The target is a phospho-sugar glycosidase domain-containing protein from Bacillota, possibly just one domain of it.

Target sequence: MITLNMVDDIIISNCYPSAQELAELKDLDCQLVTFDVQSLIELPKIEKKILFEELHFHRGDINEYMIRSTQSRVKYKGYHFDVLHTPEIIHKGDIVIESSEYGHYAGELQIALKDMKNSGMSNVVGRIKDEEIMILDYIKPWQKFRLREIKESTCCI

Starting minibinder: MREMIKKLMKRAAKMMKELMKEMAKAKTKEELEEVKKEIRKQEKLFPAILRNADSISNKKEKKEWRKEINAQRKMFREEFRDRLRKVEKRI

Computed backbone of the complex, before any changes:
């Protein structure tokens, strides 16, 4: 019997997934992708924890603009997410934590897959290291991921 | 994870091949420096691939993947050096 502790949040829309779909879901459930992220602003402690300490997964929705990680919305329900940093353009590879102005979506972490306009309610809090942005092209629905804060002592090459 | 690593390595090899071709077309030192910057940027993908291979729980499989990734990284660096010498003599 496989362990269910990593499967609880996987949502399968079809009643009869193919053998290939089942194998892909099992492979994703056993793996973690980590991105190096540059922090763009100073964050309150809880929001920094959402960004760098929480485990995230790609919610399975088809959305060409964003990867959505919704667990922080539930875990930190009741916390007020101030509007902090809302540049006019959200760029591919930017990381967003939604402000409380977004209502029910407050505290949700998102990763931009394309450039888009900011409603004025989405805090751009970090950015994936430029050379890693292409990895976003290979992230599948339900993939677990974590964000790691860049430290200056990178010396390779 | 295994399938993602394969796809990333294949894409890295394709981008490396294309950038080596662009380096060979460089006619000025400025053009060469632009391509060198892009080649060095793409080489930094290998540390990211290695970091993600570390999530593989089977120790033998993880070691095999790290060895393969590092071997490709080494081949990329050697080919870059060899081709760079040829271009620098020409311009």
């Amino acid at each position: 019997m496989i362990t269910l502790n990593m499967v609880d949040d996987i949502i399968i829309s079809n009643c009869y997934p193919s053998a290939q779909e089942l194998a892909e879901l099992k492979d994703l459930d056993c793996q973690l992708v980590t991105f190096d992220v540059q922090s763009l602003i100073e964050l309150p402690k809880i929001e920094k924890k959402i960004l760098f300490e929480e485990l995230h997964f790609h919610r399975g929705d088809i959305n060409e603009y964003m990867i959505r990680s919704t667990q922080s919305r539930v875990k930190y329900k009741g916390y007020h997410f101030d509007v902090l940093h809302t540049p006019e353009i959200i760029h591919k590879g930017d990381i967003v934590i939604e402000s409380s102005e977004y209502g029910h979506y407050a505290g949700e972490l998102q990763i931009a897959l394309k450039d888009m306009k900011n409603s004025g309610m989405s805090n751009v809090v970090g950015r994936i290291k430029d050379e890693e942005i292409m990895i976003l092209d290979y992230i599948k629905p339900w993939q677990k991921f974590r964000l790691r804060e860049i430290k200056e002592s990178t010396c390779c090459i | 994870m295994r399938e993602m690593i394969k796809k990333l390595m294949k894409r890295a090899a394709k981008m490396m091949k294309e950038l080596m071709k662009e380096m060979a077309k460089a006619k000025t030192k400025e053009e060469l420096e632009e391509v060198k910057k892009e080649i060095r940027k793409q080489e930094k993908l290998f540390p990211a691939i290695l970091r993600n291979a570390d999530s593989i729980s089977n120790k033998k499989e993880k070691k095999e993947w790290r060895k393969e990734i590092n071997a490709q990284r080494k081949m990329f660096r050697e080919e870059f050096r060899d081709r760079l010498r040829k271009v620098e003599k020409r311009i």

All the structures and binding outcomes here come from a model, and none has been measured.

The first mutant puts glutamate in place of the binder's Arg2, tyrosine in place of Leu45 and lysine in place of Ser55. On the target, Arg2 forms a salt bridge with Asp27, Leu45 rests against Met134 and Ile135, and Ser55 hydrogen-bonds to the Leu32 backbone. Predicted binding is reduced relative to the parent, meaning the best design so far. The model cannot place the mutant reliably; charge repulsion at position 2 or crowding at the other sites could be responsible.

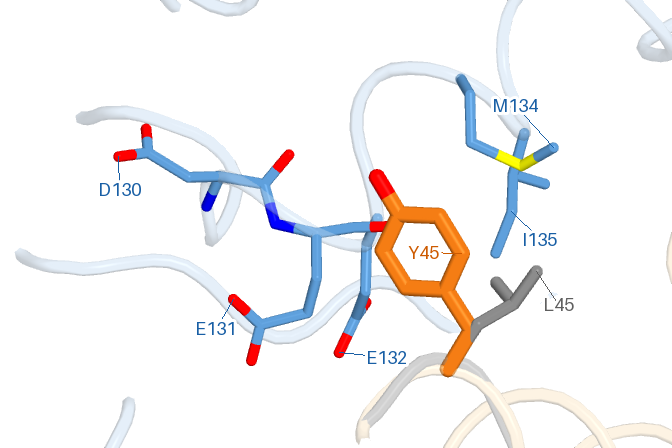
Tyrosine in place of Leu45, laid onto the parent's pose near target Glu131, Met134 and Ile135, with the old side chain gray, the new one orange and target residues blue. The close-ups each come from a single predicted structure, whose polar contacts are dashed; some don't hold up in repeat predictions, and the text doesn't count them.

Next come phenylalanine in place of Arg51 and histidine in place of Arg73. Arg51, on the binder's second helix, pairs with the target's Asp36 and Glu132 and hydrogen-bonds to its Thr34 backbone, while Arg73 has no steady contact. This mutant is less likely to bind, by the model, and its position is uncertain. An aromatic ring cannot supply those polar bonds, making position 51 the likelier cause.

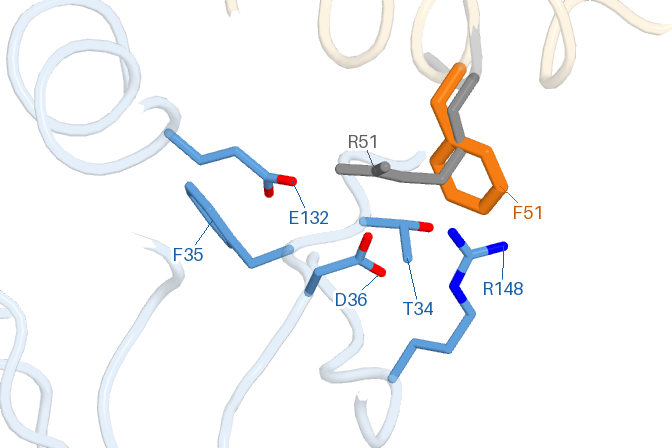
Phenylalanine in place of Arg51, overlaid on the parent's pose beside target Thr34, Asp36 and Glu132.

Histidine in place of Arg73 is then paired with methionine in place of Ala48, which sits against the target's Glu132. Predicted binding falls, with no dependable pose. Methionine may be too long for the space, although the shared histidine cannot be cleared of blame.

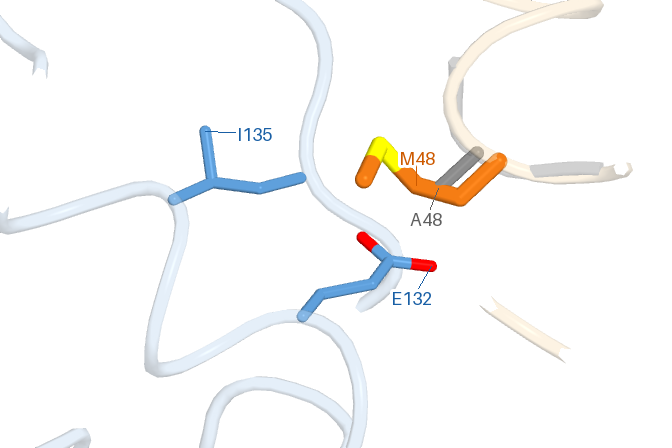
Methionine in place of Ala48, overlaid on the parent's pose near target Glu132 and Ile135.

Another mutant has arginine in place of Lys44, which lies against the target's Glu131, and glycine in place of Ser55, the partner of the target's Leu32. Predicted binding is improved, and this becomes the parent. Arg44 adds a salt bridge to Glu131, and Gly55 bonds to Leu32 backbone to backbone. The binder's Ser57 gains a similar bond to the target's Cys30, while its Met1 loses one to the target's Gln31. The new salt bridge or a closer backbone fit could explain the gain.

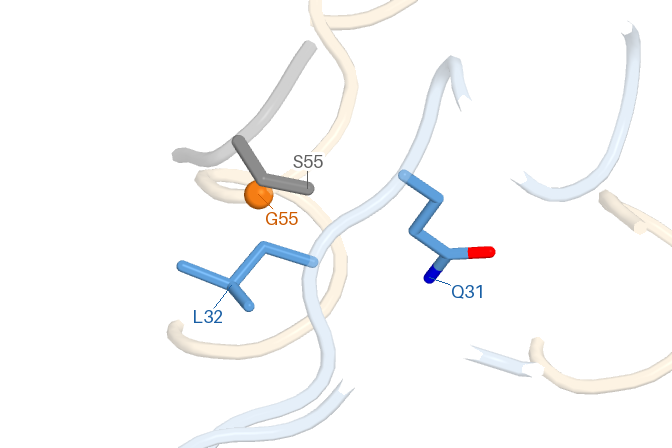
Glycine in place of Ser55, with target Gln31 and Leu32.

Now isoleucine goes in place of Leu8 and leucine in place of Arg51. Leu8, on the first helix, nestles against the target's Met134, Ile135 and Tyr138, and Arg51 still holds its acidic partners. Predicted binding drops sharply, and the model finds no convincing arrangement. Isoleucine is a conservative change, so suspicion falls on the loss of arginine's charge and hydrogen bonding.

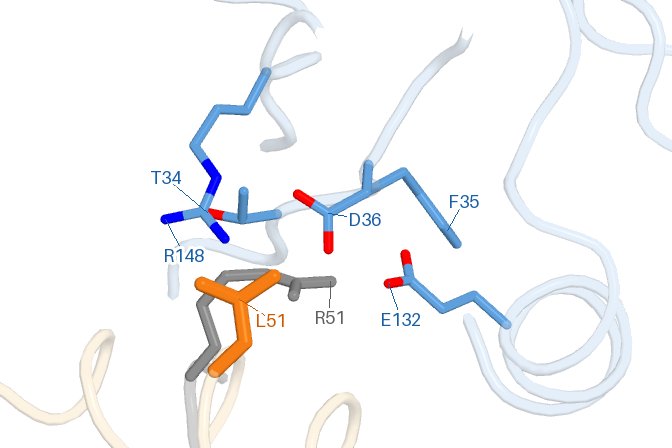
Leucine in place of Arg51, with target Thr34, Asp36 and Glu132.

The next substitutions are glycine in place of Met1, which touches the target's Asp27, and phenylalanine in place of Asn52. Asn52 lies on the target's Val33 and hydrogen-bonds with its Gln31 and the backbone of its Thr34. By the model, this mutant is much less likely to bind, and its placement is unresolved. A bulky ring probably fits poorly where a small amide meets the target's strand.

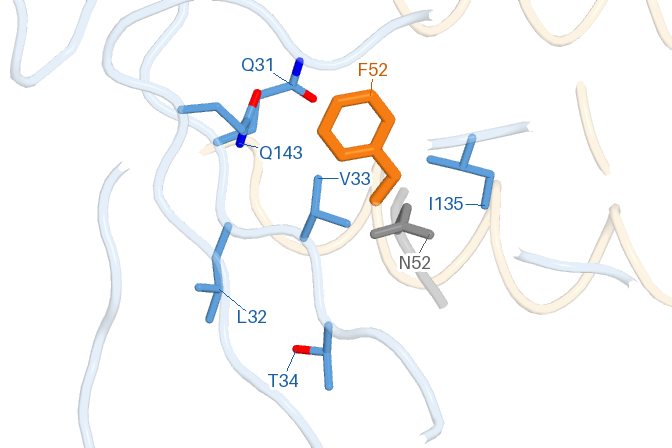
Phenylalanine in place of Asn52, with target Gln31, Val33 and Thr34.

Tryptophan in place of Asn52 comes with lysine in place of Leu8, changing both that strand contact and the contact with the target's Met134, Ile135 and Tyr138. Predicted binding is greatly reduced, without a trustworthy pose. Either could be at fault, since tryptophan is bulkier still and lysine brings charge into a hydrophobic patch.

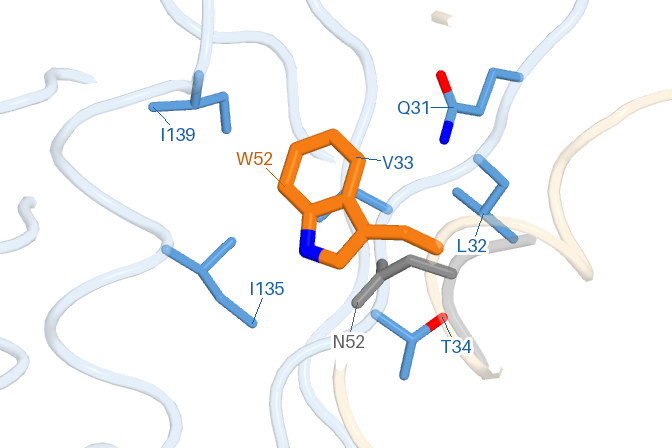
Tryptophan in place of Asn52, overlaid on the parent's pose near target Val33, Thr34 and Ile135.

Further back on the second helix, glutamine goes in place of Arg40 and tyrosine in place of Glu43. Neither original residue touches the target steadily. Predicted binding is greatly improved, and both substitutions are carried forward. Gln40 and Tyr43 settle against Cys156 and Ile157 at the target's C-terminus, with Gln40 hydrogen-bonding to the Ile157 backbone. The binder's Phe80 also meets Ile157, while its Met4 leaves the target's Tyr138. Replacing charged side chains plausibly makes a better resting place for this hydrophobic tail.

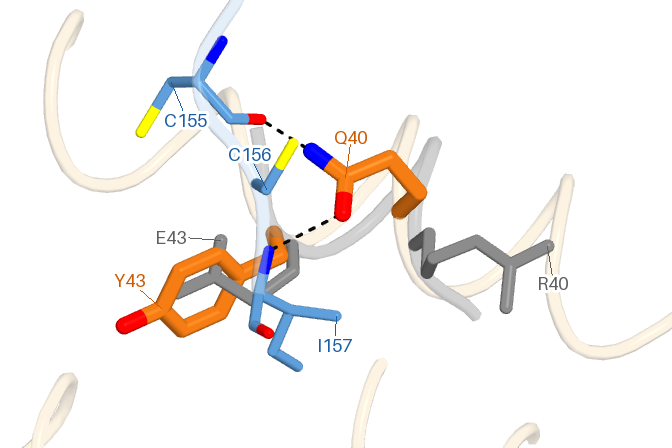
Glutamine in place of Arg40 and tyrosine in place of Glu43, with target Cys155, Cys156 and Ile157.

The following mutant has tyrosine in place of Arg11 and aspartate in place of Phe76. Arg11 lies on the target's Met134 and Tyr138, hydrogen-bonds to the latter and forms a salt bridge with its Asp137. Phe76 only grazes the target's Ile157. Predicted binding is essentially unchanged, so the parent stays. Tyr11 keeps just the Met134 contact, Asp76 still brushes Ile157, and the binder's Ile39 now reaches it. Arg11's polar bonds appear dispensable.

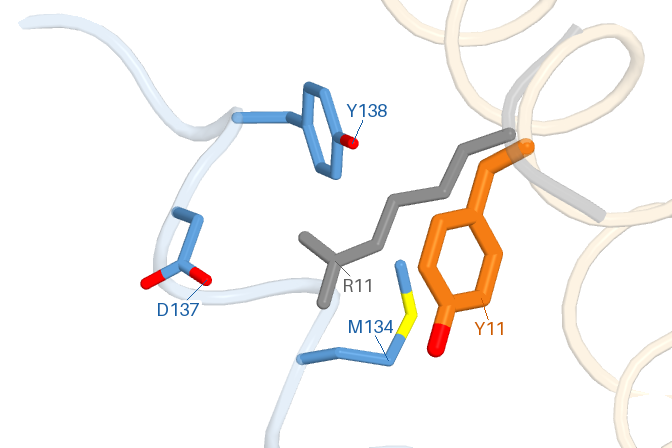
Tyrosine in place of Arg11, with target Met134, Asp137 and Tyr138.

Lysine in place of Arg44, phenylalanine in place of Leu45 and isoleucine in place of Arg51 arrive together. The old residues contact the target's Glu131, its Met134 and Ile135, and its Thr34, Asp36 and Glu132, respectively. The model rates binding as far less likely and offers no reliable pose. Lysine served at position 44 in the starting design, so the larger ring at 45 and the missing charge at 51 are the stronger suspects.

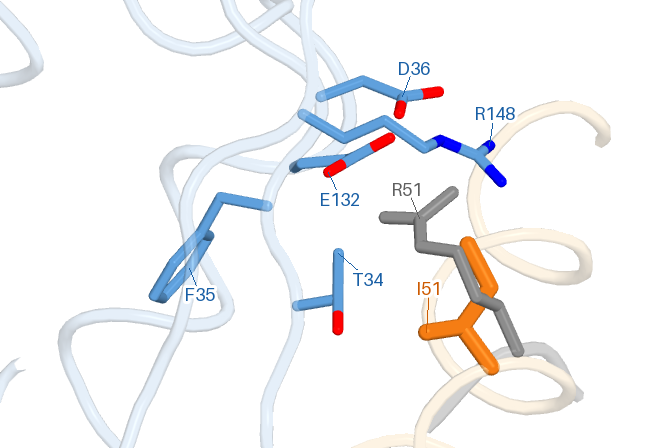
Isoleucine in place of Arg51, overlaid on the parent's pose beside target Thr34, Asp36 and Glu132.

Histidine in place of Leu45 is tried with methionine in place of Phe80. On the target, the leucine covers Met134 and Ile135, and the phenylalanine touches Ile157. Predicted binding is much reduced, and the docking is uncertain. Every ring tried at 45 has accompanied a loss, suggesting that leucine's shape matters, though none was tested alone.

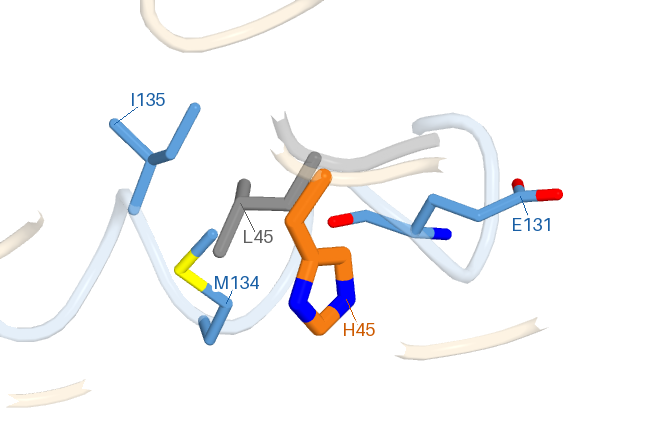
Histidine in place of Leu45, with target Glu131, Met134 and Ile135.

Then come glutamate in place of Arg44, isoleucine in place of Arg73 and glutamine in place of Arg77. Arg44 pairs with the target's Glu131, while the other two skim its tail from the third helix. Predicted binding is about the same, and the parent is kept. Glu44 stays against Glu131 but forms its salt bridge with the target's Lys129. The binder's Lys41 reaches Glu131, Gln77 rests on the target's Ile157, and Ile73 has no steady partner. With both charges nearby on the target, position 44 can apparently take either sign.

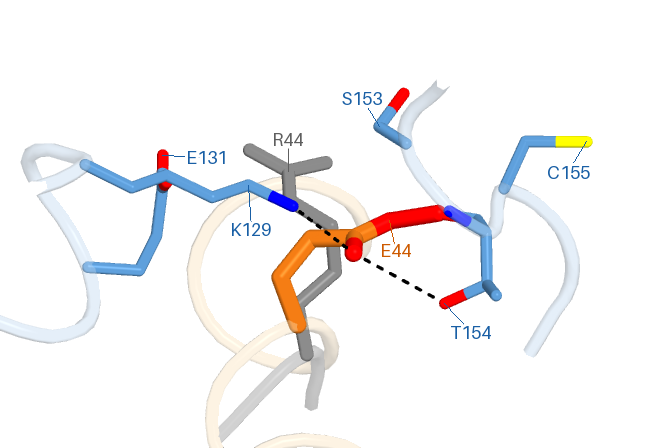
Glutamate in place of Arg44, with target Lys129 and Glu131.

Isoleucine in place of Leu8 returns, alongside aspartate in place of Pro47 and tyrosine in place of Phe80. On the target, Leu8 touches Met134, Ile135 and Tyr138, Pro47 grazes Cys155, and Phe80 meets Ile157. This mutant is more likely to bind, by the model, and becomes the parent. Ile8 keeps leucine's partners, while Asp47 and Tyr80 make no steady contact. The binder's Met4 regains the target's Tyr138 and its Leu45 reaches the target's Glu131, though Arg44 now sits near the target's like-charged Lys129.

These contacts do not clearly explain the gain, but removing a mid-helix proline may steady the binder. Isoleucine's acceptability here also points to Arg51 as the important loss when positions 8 and 51 changed together.

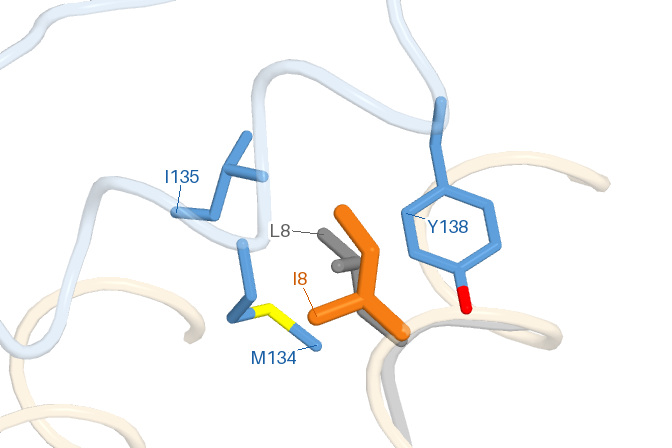
Isoleucine in place of Leu8, with target Met134, Ile135 and Tyr138.

On this parent, tyrosine in place of Arg11 joins alanine in place of Val35 and histidine in place of Arg81. Only Arg11 has steady target partners, namely Met134, Asp137 and Tyr138. Predicted binding holds level, and the mutant is set aside. Tyr11 retains only Met134, Ala35 stays clear of the target, and Leu45 loses touch with the target's Glu131. A new hydrogen bond from His81 to the target's Ile157 backbone brings no evident net benefit.

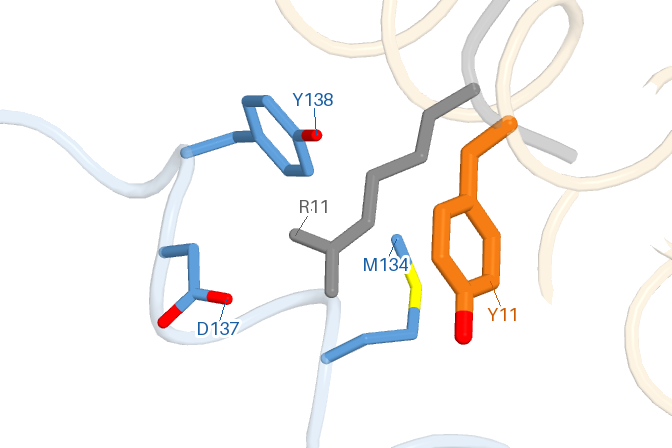
Tyrosine in place of Arg11, shown against target Met134, Asp137 and Tyr138.

Tyrosine in place of Arg11 is also combined with asparagine in place of Lys7, both at sites touching the target's Tyr138. The model sees no real change in binding, so the parent remains. Asn7 preserves that contact, while Tyr11 again touches only the target's Met134. Position 7 seems not to need a charge.

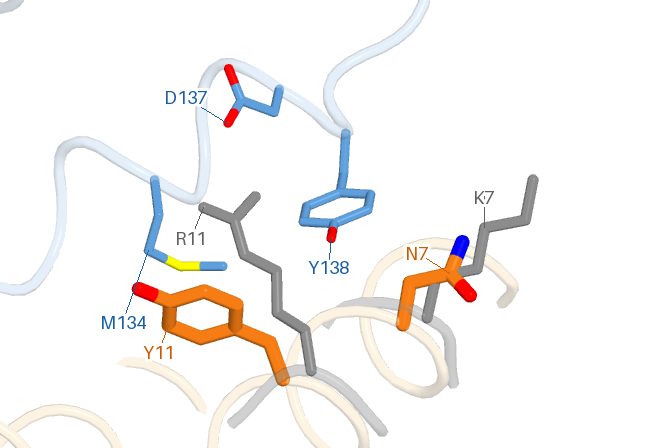
Tyrosine in place of Arg11 and asparagine in place of Lys7, with target Met134, Asp137 and Tyr138.

Lysine in place of Met15, which has no steady target contact, accompanies the same tyrosine in place of Arg11, the partner of the target's Asp137. Predicted binding is unchanged, and neither substitution is kept. Lys15 finds no partner, Leu45 slips off the target's Glu131, and Tyr11 rests on its Met134. That packing, which arginine and tyrosine share, may be all position 11 needs.

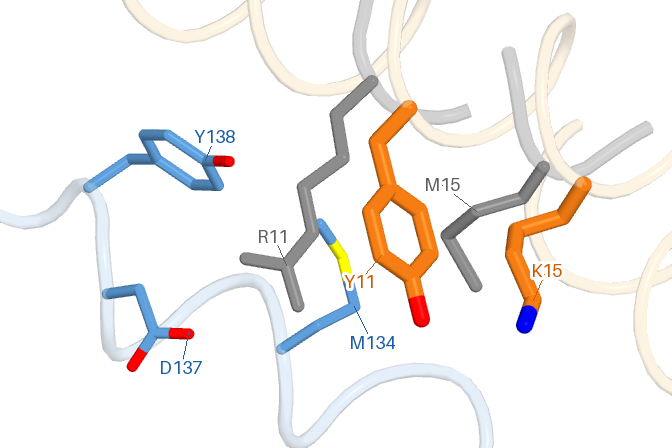
Tyrosine in place of Arg11 and lysine in place of Met15, with target Met134, Asp137 and Tyr138.

The best design overall therefore carries Ile8, Gln40, Tyr43, Arg44, Asp47, Gly55 and Tyr80. It has a confidently modelled interface, and its predicted binding is greatly improved over the start.

Final sequence: MREMIKKIMKRAAKMMKELMKEMAKAKTKEELEEVKKEIQKQYRLFDAILRNADGISNKKEKKEWRKEINAQRKMFREEYRDRLRKVEKRI

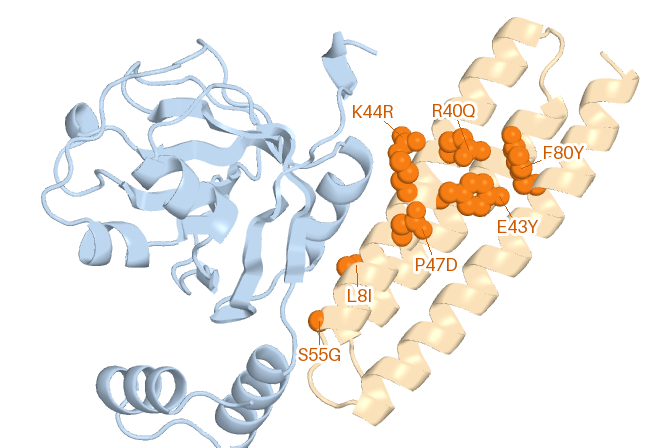
The final complex, with the target pale blue, the binder pale orange and the side chains that differ from the start as orange spheres.

Against this target, the predictions favor aliphatic side chains on the Met134, Ile135 and Tyr138 patch: leucine or isoleucine at binder position 8, and leucine at 45. They favor Arg51 for the target's Asp36 and Glu132, Asn52 for its strand at Val33 and Thr34, and small residues at binder positions 48 and 55. Gln40 and Tyr43 together bring the largest predicted gain, although their contacts with the target's tail are not steady features of the final model. Binder positions 7, 11 and 44 are more forgiving.

The changes to avoid, by the model, are hydrophobic replacements for Arg51, rings at 45 or 52, and probably charge at 8 or bulk at 48. Every mutant combined substitutions, so these preferences for individual positions remain inferences.